User: What chemical problem does this site pose for a binder? The target is a peptidase A1 domain-containing protein from Rhizophagus, possibly just one domain of it.

Target sequence: MAYVECKIWPYSISLYDYDIQGRVMKEGRIPHYTTKALIDTSSYKNFVRKSVVDKLGIKYNMPPKDSPFYDPNVLGYTNIELSFQYKGEDSLVSGSDDTDFVVVEEPKADLVFGLQWLWLREAKIDIMKKGIRIFGNFVPFVKK

Starting minibinder, 66 residues: MRPRPTPEEKAARRAEAFARAEALARELGKTIDPSVIDEQLDFSFEMNLSFDFQIDMIESYIYSLR

The two are predicted to dock like this:
Amino acid sequence: MAYVECKIWPYSISLYDYDIQGRVMKEGRIPHYTTKALIDTSSYKNFVRKSVVDKLGIKYNMPPKDSPFYDPNVLGYTNIELSFQYKGEDSLVSGSDDTDFVVVEEPKADLVFGLQWLWLREAKIDIMKKGIRIFGNFVPFVKK
Amino acid sequence: MRPRPTPEEKAARRAEAFARAEALARELGKTIDPSVIDEQLDFSFEMNLSFDFQIDMIESYIYSLR
């Protein structure tokens, strides 16, 4: 199974309010959590484990039970700011990604990236180099 | 975190979402209740979900109609 390392940024900071979003992210003044995400071409949507979002205080919610969008197998929906360590020219380059997740109790991994996420990022899985390109930036696979 | 859309951006996203929903419903021979679409858009804006996610939820709902 193909896993990539990523960081979860649980606090909502308007990067536009600081204008210097690179300084805030690079200086590490905002708490983050490093975890591993599964690349799963057999799923369409992205999933996050409830225990992860609860531990990090990330808010999620579900439509009312009388809504046709209510799903009893889903705990809620949220967006999470992530970053990856891309392999660049002379050094790794960090980049941020805002990703929507379906919150469930027992997903395949703490984070699961599905086919829609991969498609929208023009993903290319490179078996020989053991990694994935996301918008042309290489992210190596890691051990579970 | 993703910046929240402005009122103008929300209006544009609503218009496009309705256009896509109506087109899909017509293609499938189904009838949609506009208030249901509006409620989902309100929810997804509250949770600051992406436009792609909003569209996917709405289209999945339309496919599920009888």

Advisor: The site mixes greasy and charged surfaces. The target's Pro68, Phe69 and Tyr77 offer rings to pack against, while its Asp98, Asp100 and Lys45 carry charges that are costly to bury without partners. All structures and binding effects here are predictions, not measurements, and may be mistaken.

User: With the starting binder as the template, what do arginine 2 to threonine and methionine 47 to histidine do?

Advisor: The modelled interaction gets much weaker, with no reliable pose. In the template's opening loop, Arg2 forms a salt bridge with the target's Asp100, which short, neutral threonine cannot do. Met47, in helix 2, lies against the target's Tyr60 and Asn61. Either edit could be responsible.

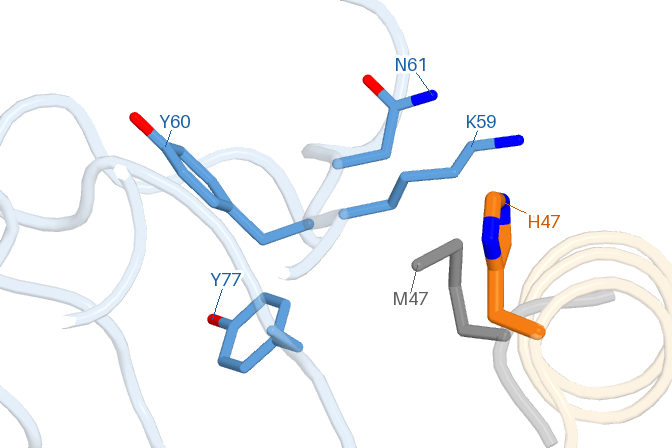
Methionine 47 to histidine, overlaid on the template's pose, with the old side chain gray, the new one orange and the target's Tyr60, Asn61 and Tyr77 blue. The close-ups each come from a single predicted structure, whose polar contacts are dashed; the text counts only contacts that most of the models share.

User: What about methionine 1 to glycine with aspartate 56 to serine?

Advisor: This pair is expected to help, and becomes the template. Gly1 gives up side-chain packing but keeps a backbone hydrogen bond to the target's Glu81. In helix 3, Ser56 loses aspartate's salt bridge to the target's Lys45, yet the binder's Phe53 and Ser60 now reach that lysine, and its Asp52 gains a backbone hydrogen bond to the target's Gln116. The smaller residue may let the helix settle differently.

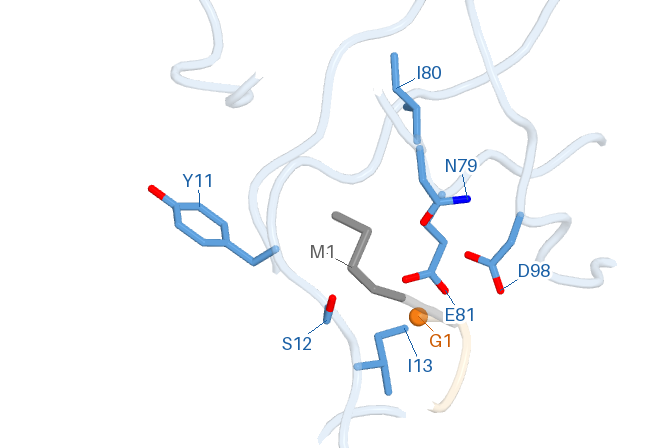
Methionine 1 to glycine, near the target's Asn79, Glu81 and Asp98.

User: And arginine 14 to lysine with glutamate 46 to phenylalanine?

Advisor: They are expected to hurt badly. Position 14, in helix 1, has no lasting target contact either way. Phe46, in helix 2, gains packing on the target's Asn61, while the binder's Leu49 loses the target's Thr78. These small shifts don't explain so large a drop.

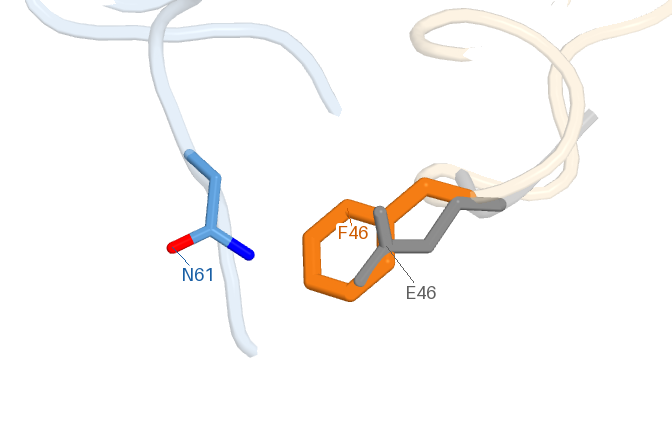
Glutamate 46 to phenylalanine, beside the target's Asn61.

User: Suppose we combine phenylalanine 43 to leucine, phenylalanine 53 to lysine and serine 56 to tyrosine?

Advisor: The modelled interaction weakens sharply, and the binder's placement becomes uncertain. Its Phe43, in helix 2, normally covers the target's Asn61, Met62, Pro63 and Tyr77; its Phe53 covers Lys45, Tyr77, Asp100 and Val102. Removing both rings probably hollows out the interface, and tyrosine may crowd position 56.

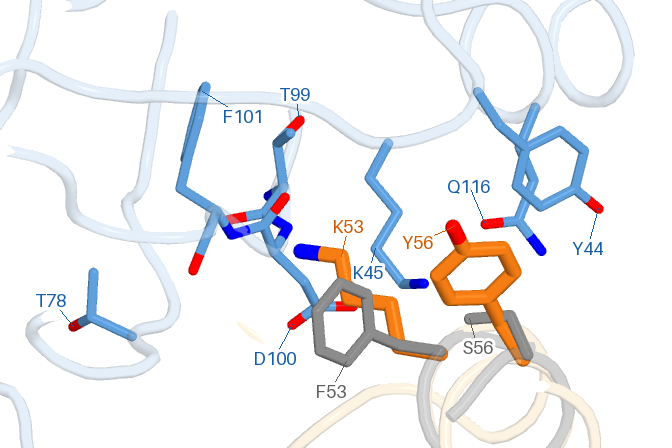
Phenylalanine 53 to lysine and serine 56 to tyrosine, overlaid on the template's pose near the target's Tyr44, Lys45 and Asp100.

User: How does a mutant with glycine 1 to asparagine, glutamine 40 to lysine and asparagine 48 to glycine fare?

Advisor: It is expected to hurt greatly, and no dependable pose emerges. The template's Gly1 bonds to the target's Glu81, its Gln40 rests on the target's Phe69, and its Asn48 only grazes the target. Lysine might put charge against a greasy patch, or glycine loosen the loop after helix 2.

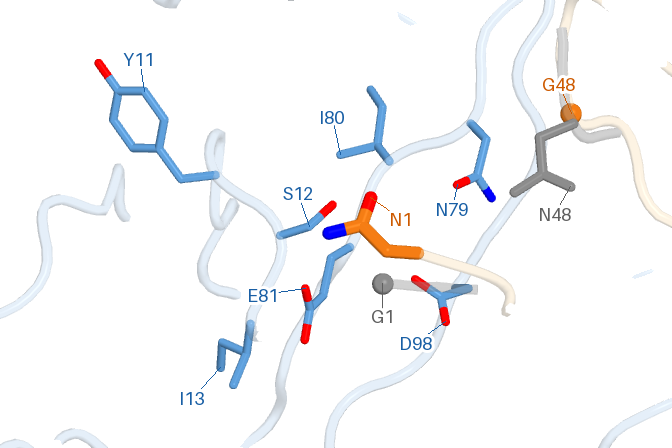
Glycine 1 to asparagine and asparagine 48 to glycine, overlaid on the template's pose near the target's Asn79, Glu81 and Asp98.

User: What happens with arginine 13 to asparagine and valine 36 to leucine?

Advisor: The modelled interaction gets weaker. Position 13 makes no steady target contact before or after. Val36, in helix 2, touches the target's Pro68 and Phe69, whereas leucine keeps only Pro68. Shape may matter more here than added greasy surface.

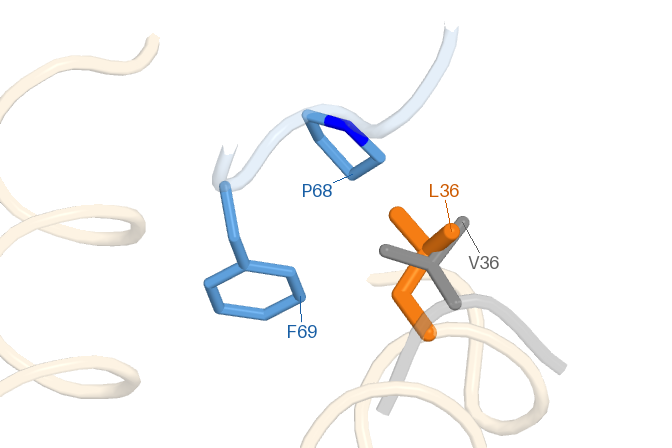
Valine 36 to leucine, by the target's Pro68 and Phe69.

User: And leucine 49 to asparagine with phenylalanine 53 to lysine?

Advisor: A large loss in binding is predicted, without a trustworthy pose. Leu49, in the loop between helices 2 and 3, lies against the target's Thr78 and Asp100, and Phe53 shares that aspartate. Making both polar plausibly removes the surface that shields this strand from water.

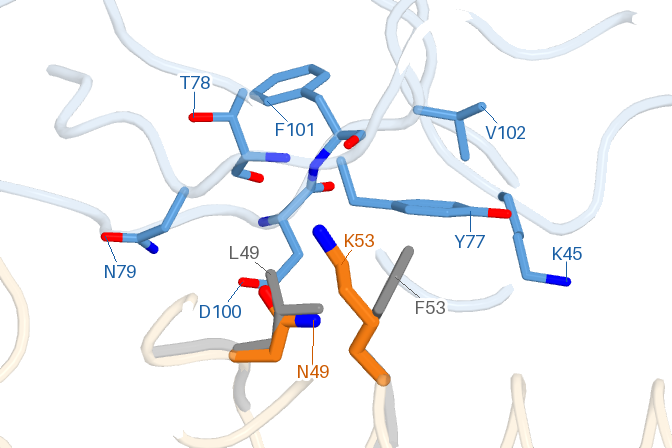
Leucine 49 to asparagine and phenylalanine 53 to lysine, overlaid on the template's pose near the target's Tyr77, Thr78 and Asp100.

User: What comes of glycine 1 to alanine with glutamine 40 to isoleucine?

Advisor: These edits are expected to hurt. Ala1 keeps the backbone bond to the target's Glu81, and Ile40 still meets the target's Phe69, as Phe43 now does too. However, the binder's Val36 loses Phe69, and its Tyr61 loses both Pro68 and Phe69. Branched isoleucine may displace its neighbours from this loop.

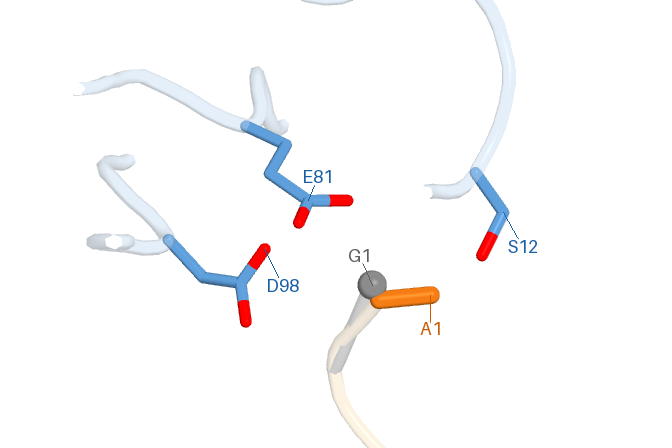
Glycine 1 to alanine, near the target's Ser12, Glu81 and Asp98.

User: How about glutamine 40 to histidine and serine 56 to lysine?

Advisor: The result is a weaker modelled interaction. His40 retains the target's Phe69 and Lys56 leans on the target's Tyr44, but the contacts that Asp52, Phe53 and Ser60 gained alongside Ser56 all disappear. A long, positive side chain near the target's Lys45 is a plausible cause.

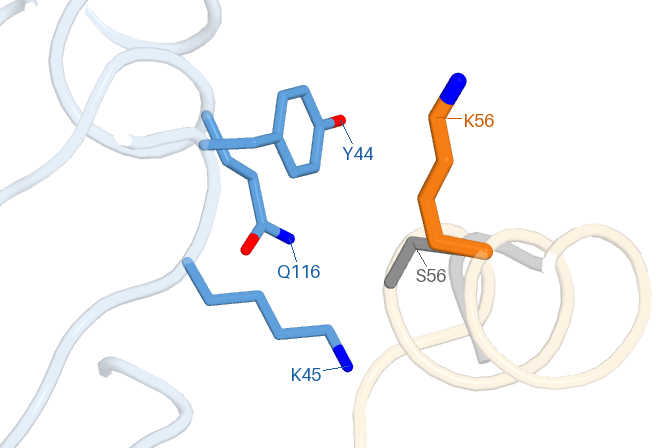
Serine 56 to lysine, near the target's Tyr44, Lys45 and Gln116.

User: What if we make arginine 2 to lysine, glutamine 40 to asparagine and phenylalanine 53 to leucine?

Advisor: Although conservative, they are expected to hurt severely, leaving the pose unresolved. Lysine lacks arginine's broad hydrogen-bonding group for the target's Asp98 and Asp100, asparagine has less reach toward the target's Phe69, and leucine offers the target's Tyr77 no ring. Their shares cannot be separated.

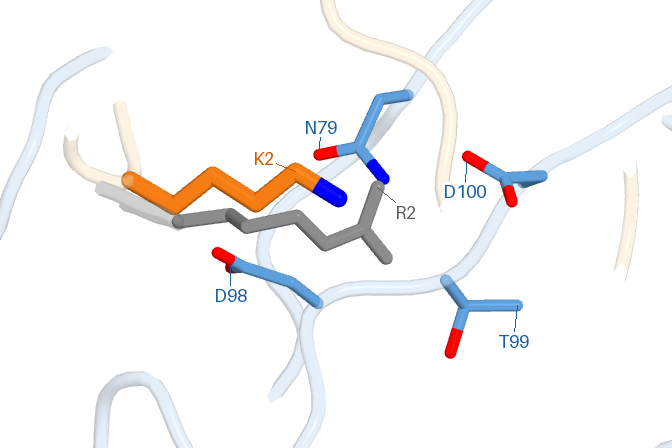
Arginine 2 to lysine, near the target's Asn79, Asp98 and Asp100.

User: And arginine 2 to glutamate with tyrosine 61 to arginine?

Advisor: The modelled interaction becomes far weaker, with no convincing placement. Glu2 would bring negative charge to the target's two aspartates. Arg61, in helix 3, would replace a ring lying against the target's Pro68 and Phe69 with a flexible, charged chain. Both look like mismatches.

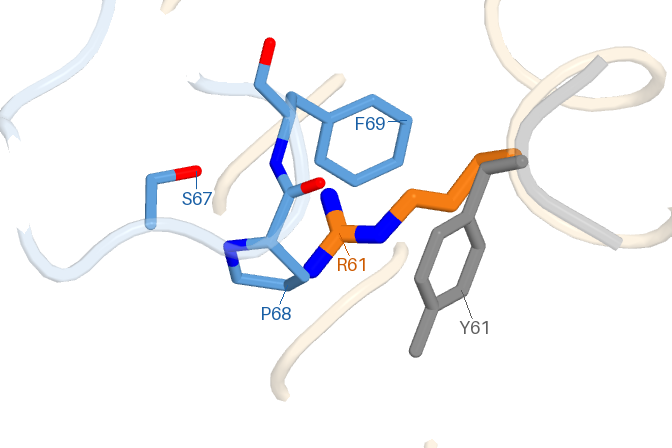
Tyrosine 61 to arginine, overlaid on the template's pose by the target's Ser67, Pro68 and Phe69.

User: What do methionine 47 to valine and serine 60 to glutamate do?

Advisor: The modelled interaction gets stronger, and this mutant becomes the template. Glu60 turns a hydrogen bond with the target's Lys45 into a salt bridge. Val47 keeps the target's Asn61, trades Tyr60 for Thr78 and makes a backbone bond to Asn79. The binder's Glu39 also gains a hydrogen bond to the target's Ser67, while its Phe53 loses Val102. Charge pairing is a plausible contributor, though neither edit is tested alone.

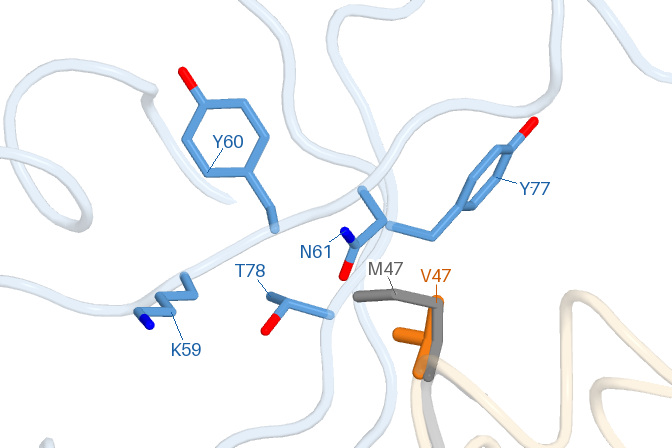
Methionine 47 to valine, near the target's Tyr60, Asn61 and Thr78.

User: What about proline 3 to arginine, glutamate 46 to phenylalanine and glutamine 54 to alanine?

Advisor: Together they are expected to help, and all three enter the template. Positions 3 and 54 have no steady target contact, while Phe46 gains the target's Asn61. The binder's Phe53 regains the target's Val102 and its Met57 reaches Lys45, although Val47 loses its backbone bond. Phe46 also appears in the much weaker mutant with Lys14, so its value may depend on context, or the other edits may drive both results.

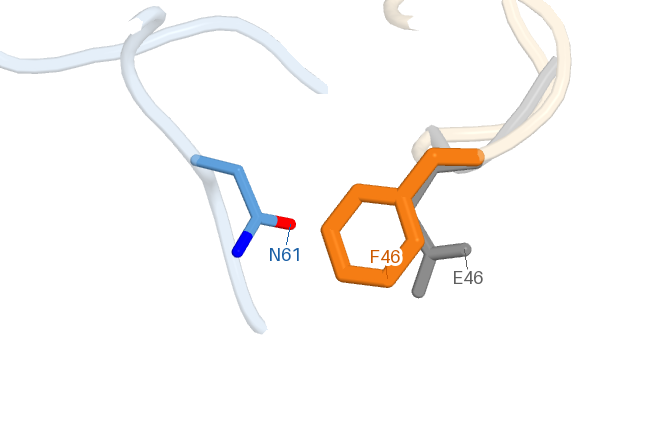
Glutamate 46 to phenylalanine, next to the target's Asn61.

User: And glutamate 39 to serine, phenylalanine 43 to valine and serine 56 to glutamine?

Advisor: Predicted binding falls steeply, and the pose is no longer reliable. The template's Glu39 and Ser56 hydrogen-bond to the target's Ser67 and Lys45, respectively, and changing their lengths could break both bonds. Valine also seems too small to span the target's Pro63 and Tyr77 as Phe43 does.

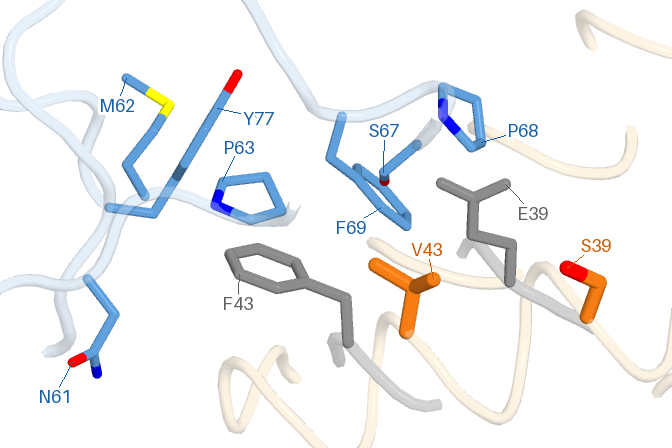
Glutamate 39 to serine and phenylalanine 43 to valine, near the target's Pro63, Ser67 and Tyr77.

User: How do glutamate 39 to leucine and aspartate 52 to arginine fare?

Advisor: They are expected to hurt considerably, with no settled pose. Leucine's side chain cannot hydrogen-bond to the target's Ser67. Asp52, early in helix 3, touches the target's Gln116 and Leu120; arginine might crowd them or destabilize the start of the helix.

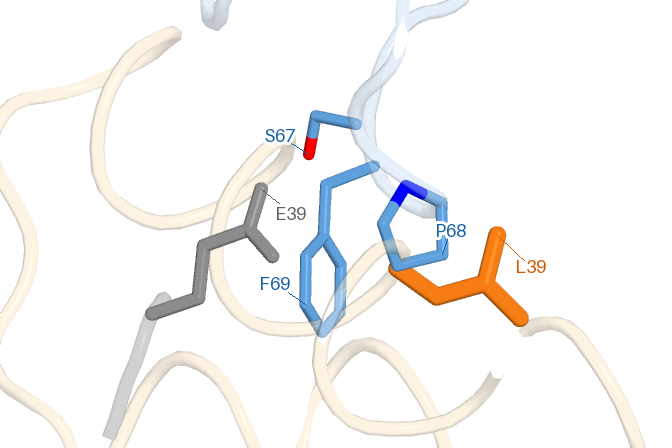
Glutamate 39 to leucine, overlaid on the template's pose by the target's Ser67, Pro68 and Phe69.

User: What about arginine 2 to glutamine with tyrosine 61 to valine?

Advisor: The modelled interaction is much weaker and its geometry uncertain. Glutamine can donate hydrogen bonds but cannot form the salt bridge to the target's Asp100. Valine is greasy, but probably too short to replace tyrosine against the target's Pro68 and Phe69.

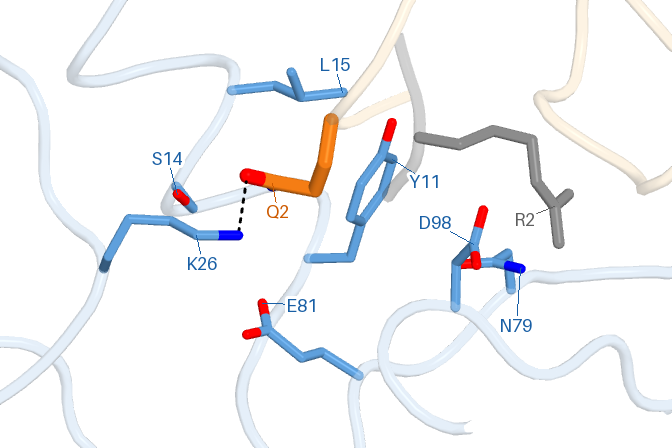
Arginine 2 to glutamine, with the target's Tyr11, Asn79, Glu81 and Asp98.

User: And phenylalanine 43 to valine with aspartate 52 to glutamine?

Advisor: This combination is expected to hurt heavily, and yields no credible pose. Valine likely leaves a gap over the target's Pro63 and Tyr77, while glutamine may shift the binder's backbone away from the target's Gln116. Every mutant lacking Phe43 fares badly, though each carries other edits.

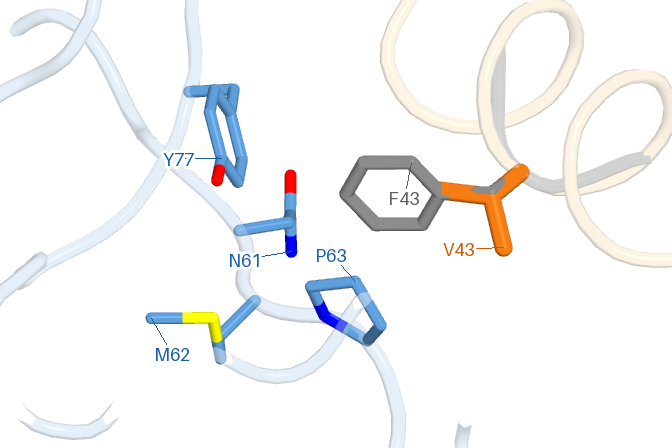
Phenylalanine 43 to valine, overlaid on the template's pose near the target's Met62, Pro63 and Tyr77.

User: What happens with arginine 2 to lysine and glutamate 39 to aspartate?

Advisor: The modelled interaction gets far weaker, despite unchanged charges. Lys2 leaves the target's Asn79, Asp98 and Asp100 for Tyr11, and the shorter Asp39 loses the target's Ser67. The binder's Ile58 gains the target's Phe69, but its Phe46 and Met57 lose Asn61 and Lys45. Reach and hydrogen-bond geometry seem to matter beyond charge.

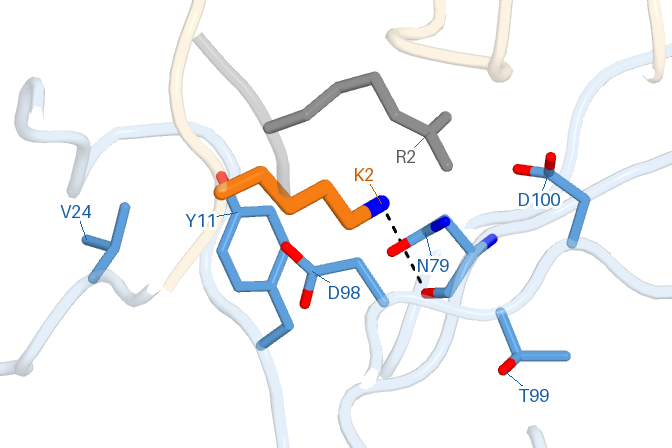
Arginine 2 to lysine, with the target's Tyr11, Asp98 and Asp100.

User: Which design comes out best, and what does this target want?

Advisor: The best is the template carrying Gly1, Arg3, Phe46, Val47, Ala54, Ser56 and Glu60. Its modelled interaction is far stronger than the starting binder's, with a confidently predicted interface.

Final sequence: GRRRPTPEEKAARRAEAFARAEALARELGKTIDPSVIDEQLDFSFFVNLSFDFAISMIEEYIYSLR

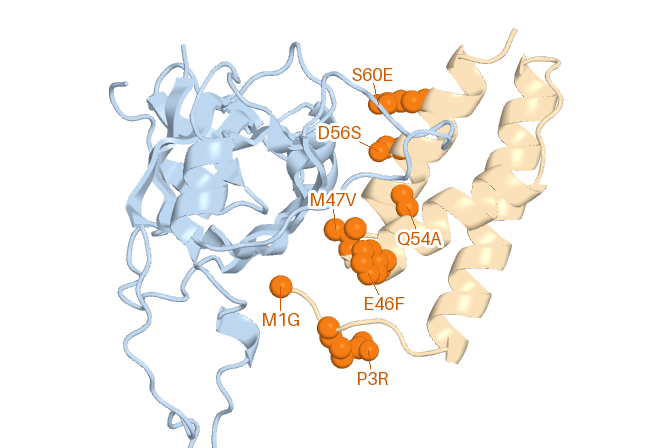
The final complex, with the target pale blue, the binder pale orange and side chains that differ from the start as orange spheres.

Since edits come in groups, individual preferences are inferences. The predictions favor aromatic rings at binder positions 43 and 53, with Leu49 and Met57, around the target's Tyr77. They favor Val36, Gln40 and Tyr61 against the target's Pro68 and Phe69.

Around that packing, they favor precisely placed polar groups: Arg2 for the target's Asp98 and Asp100, Ser50 for Asp100, Glu39 for Ser67, Asp52 by Gln116, and a small Ser56 with an acidic Glu60 for Lys45. They argue against shrinking or charging the interface rings, putting long side chains at position 56, or replacing Arg2, even with lysine.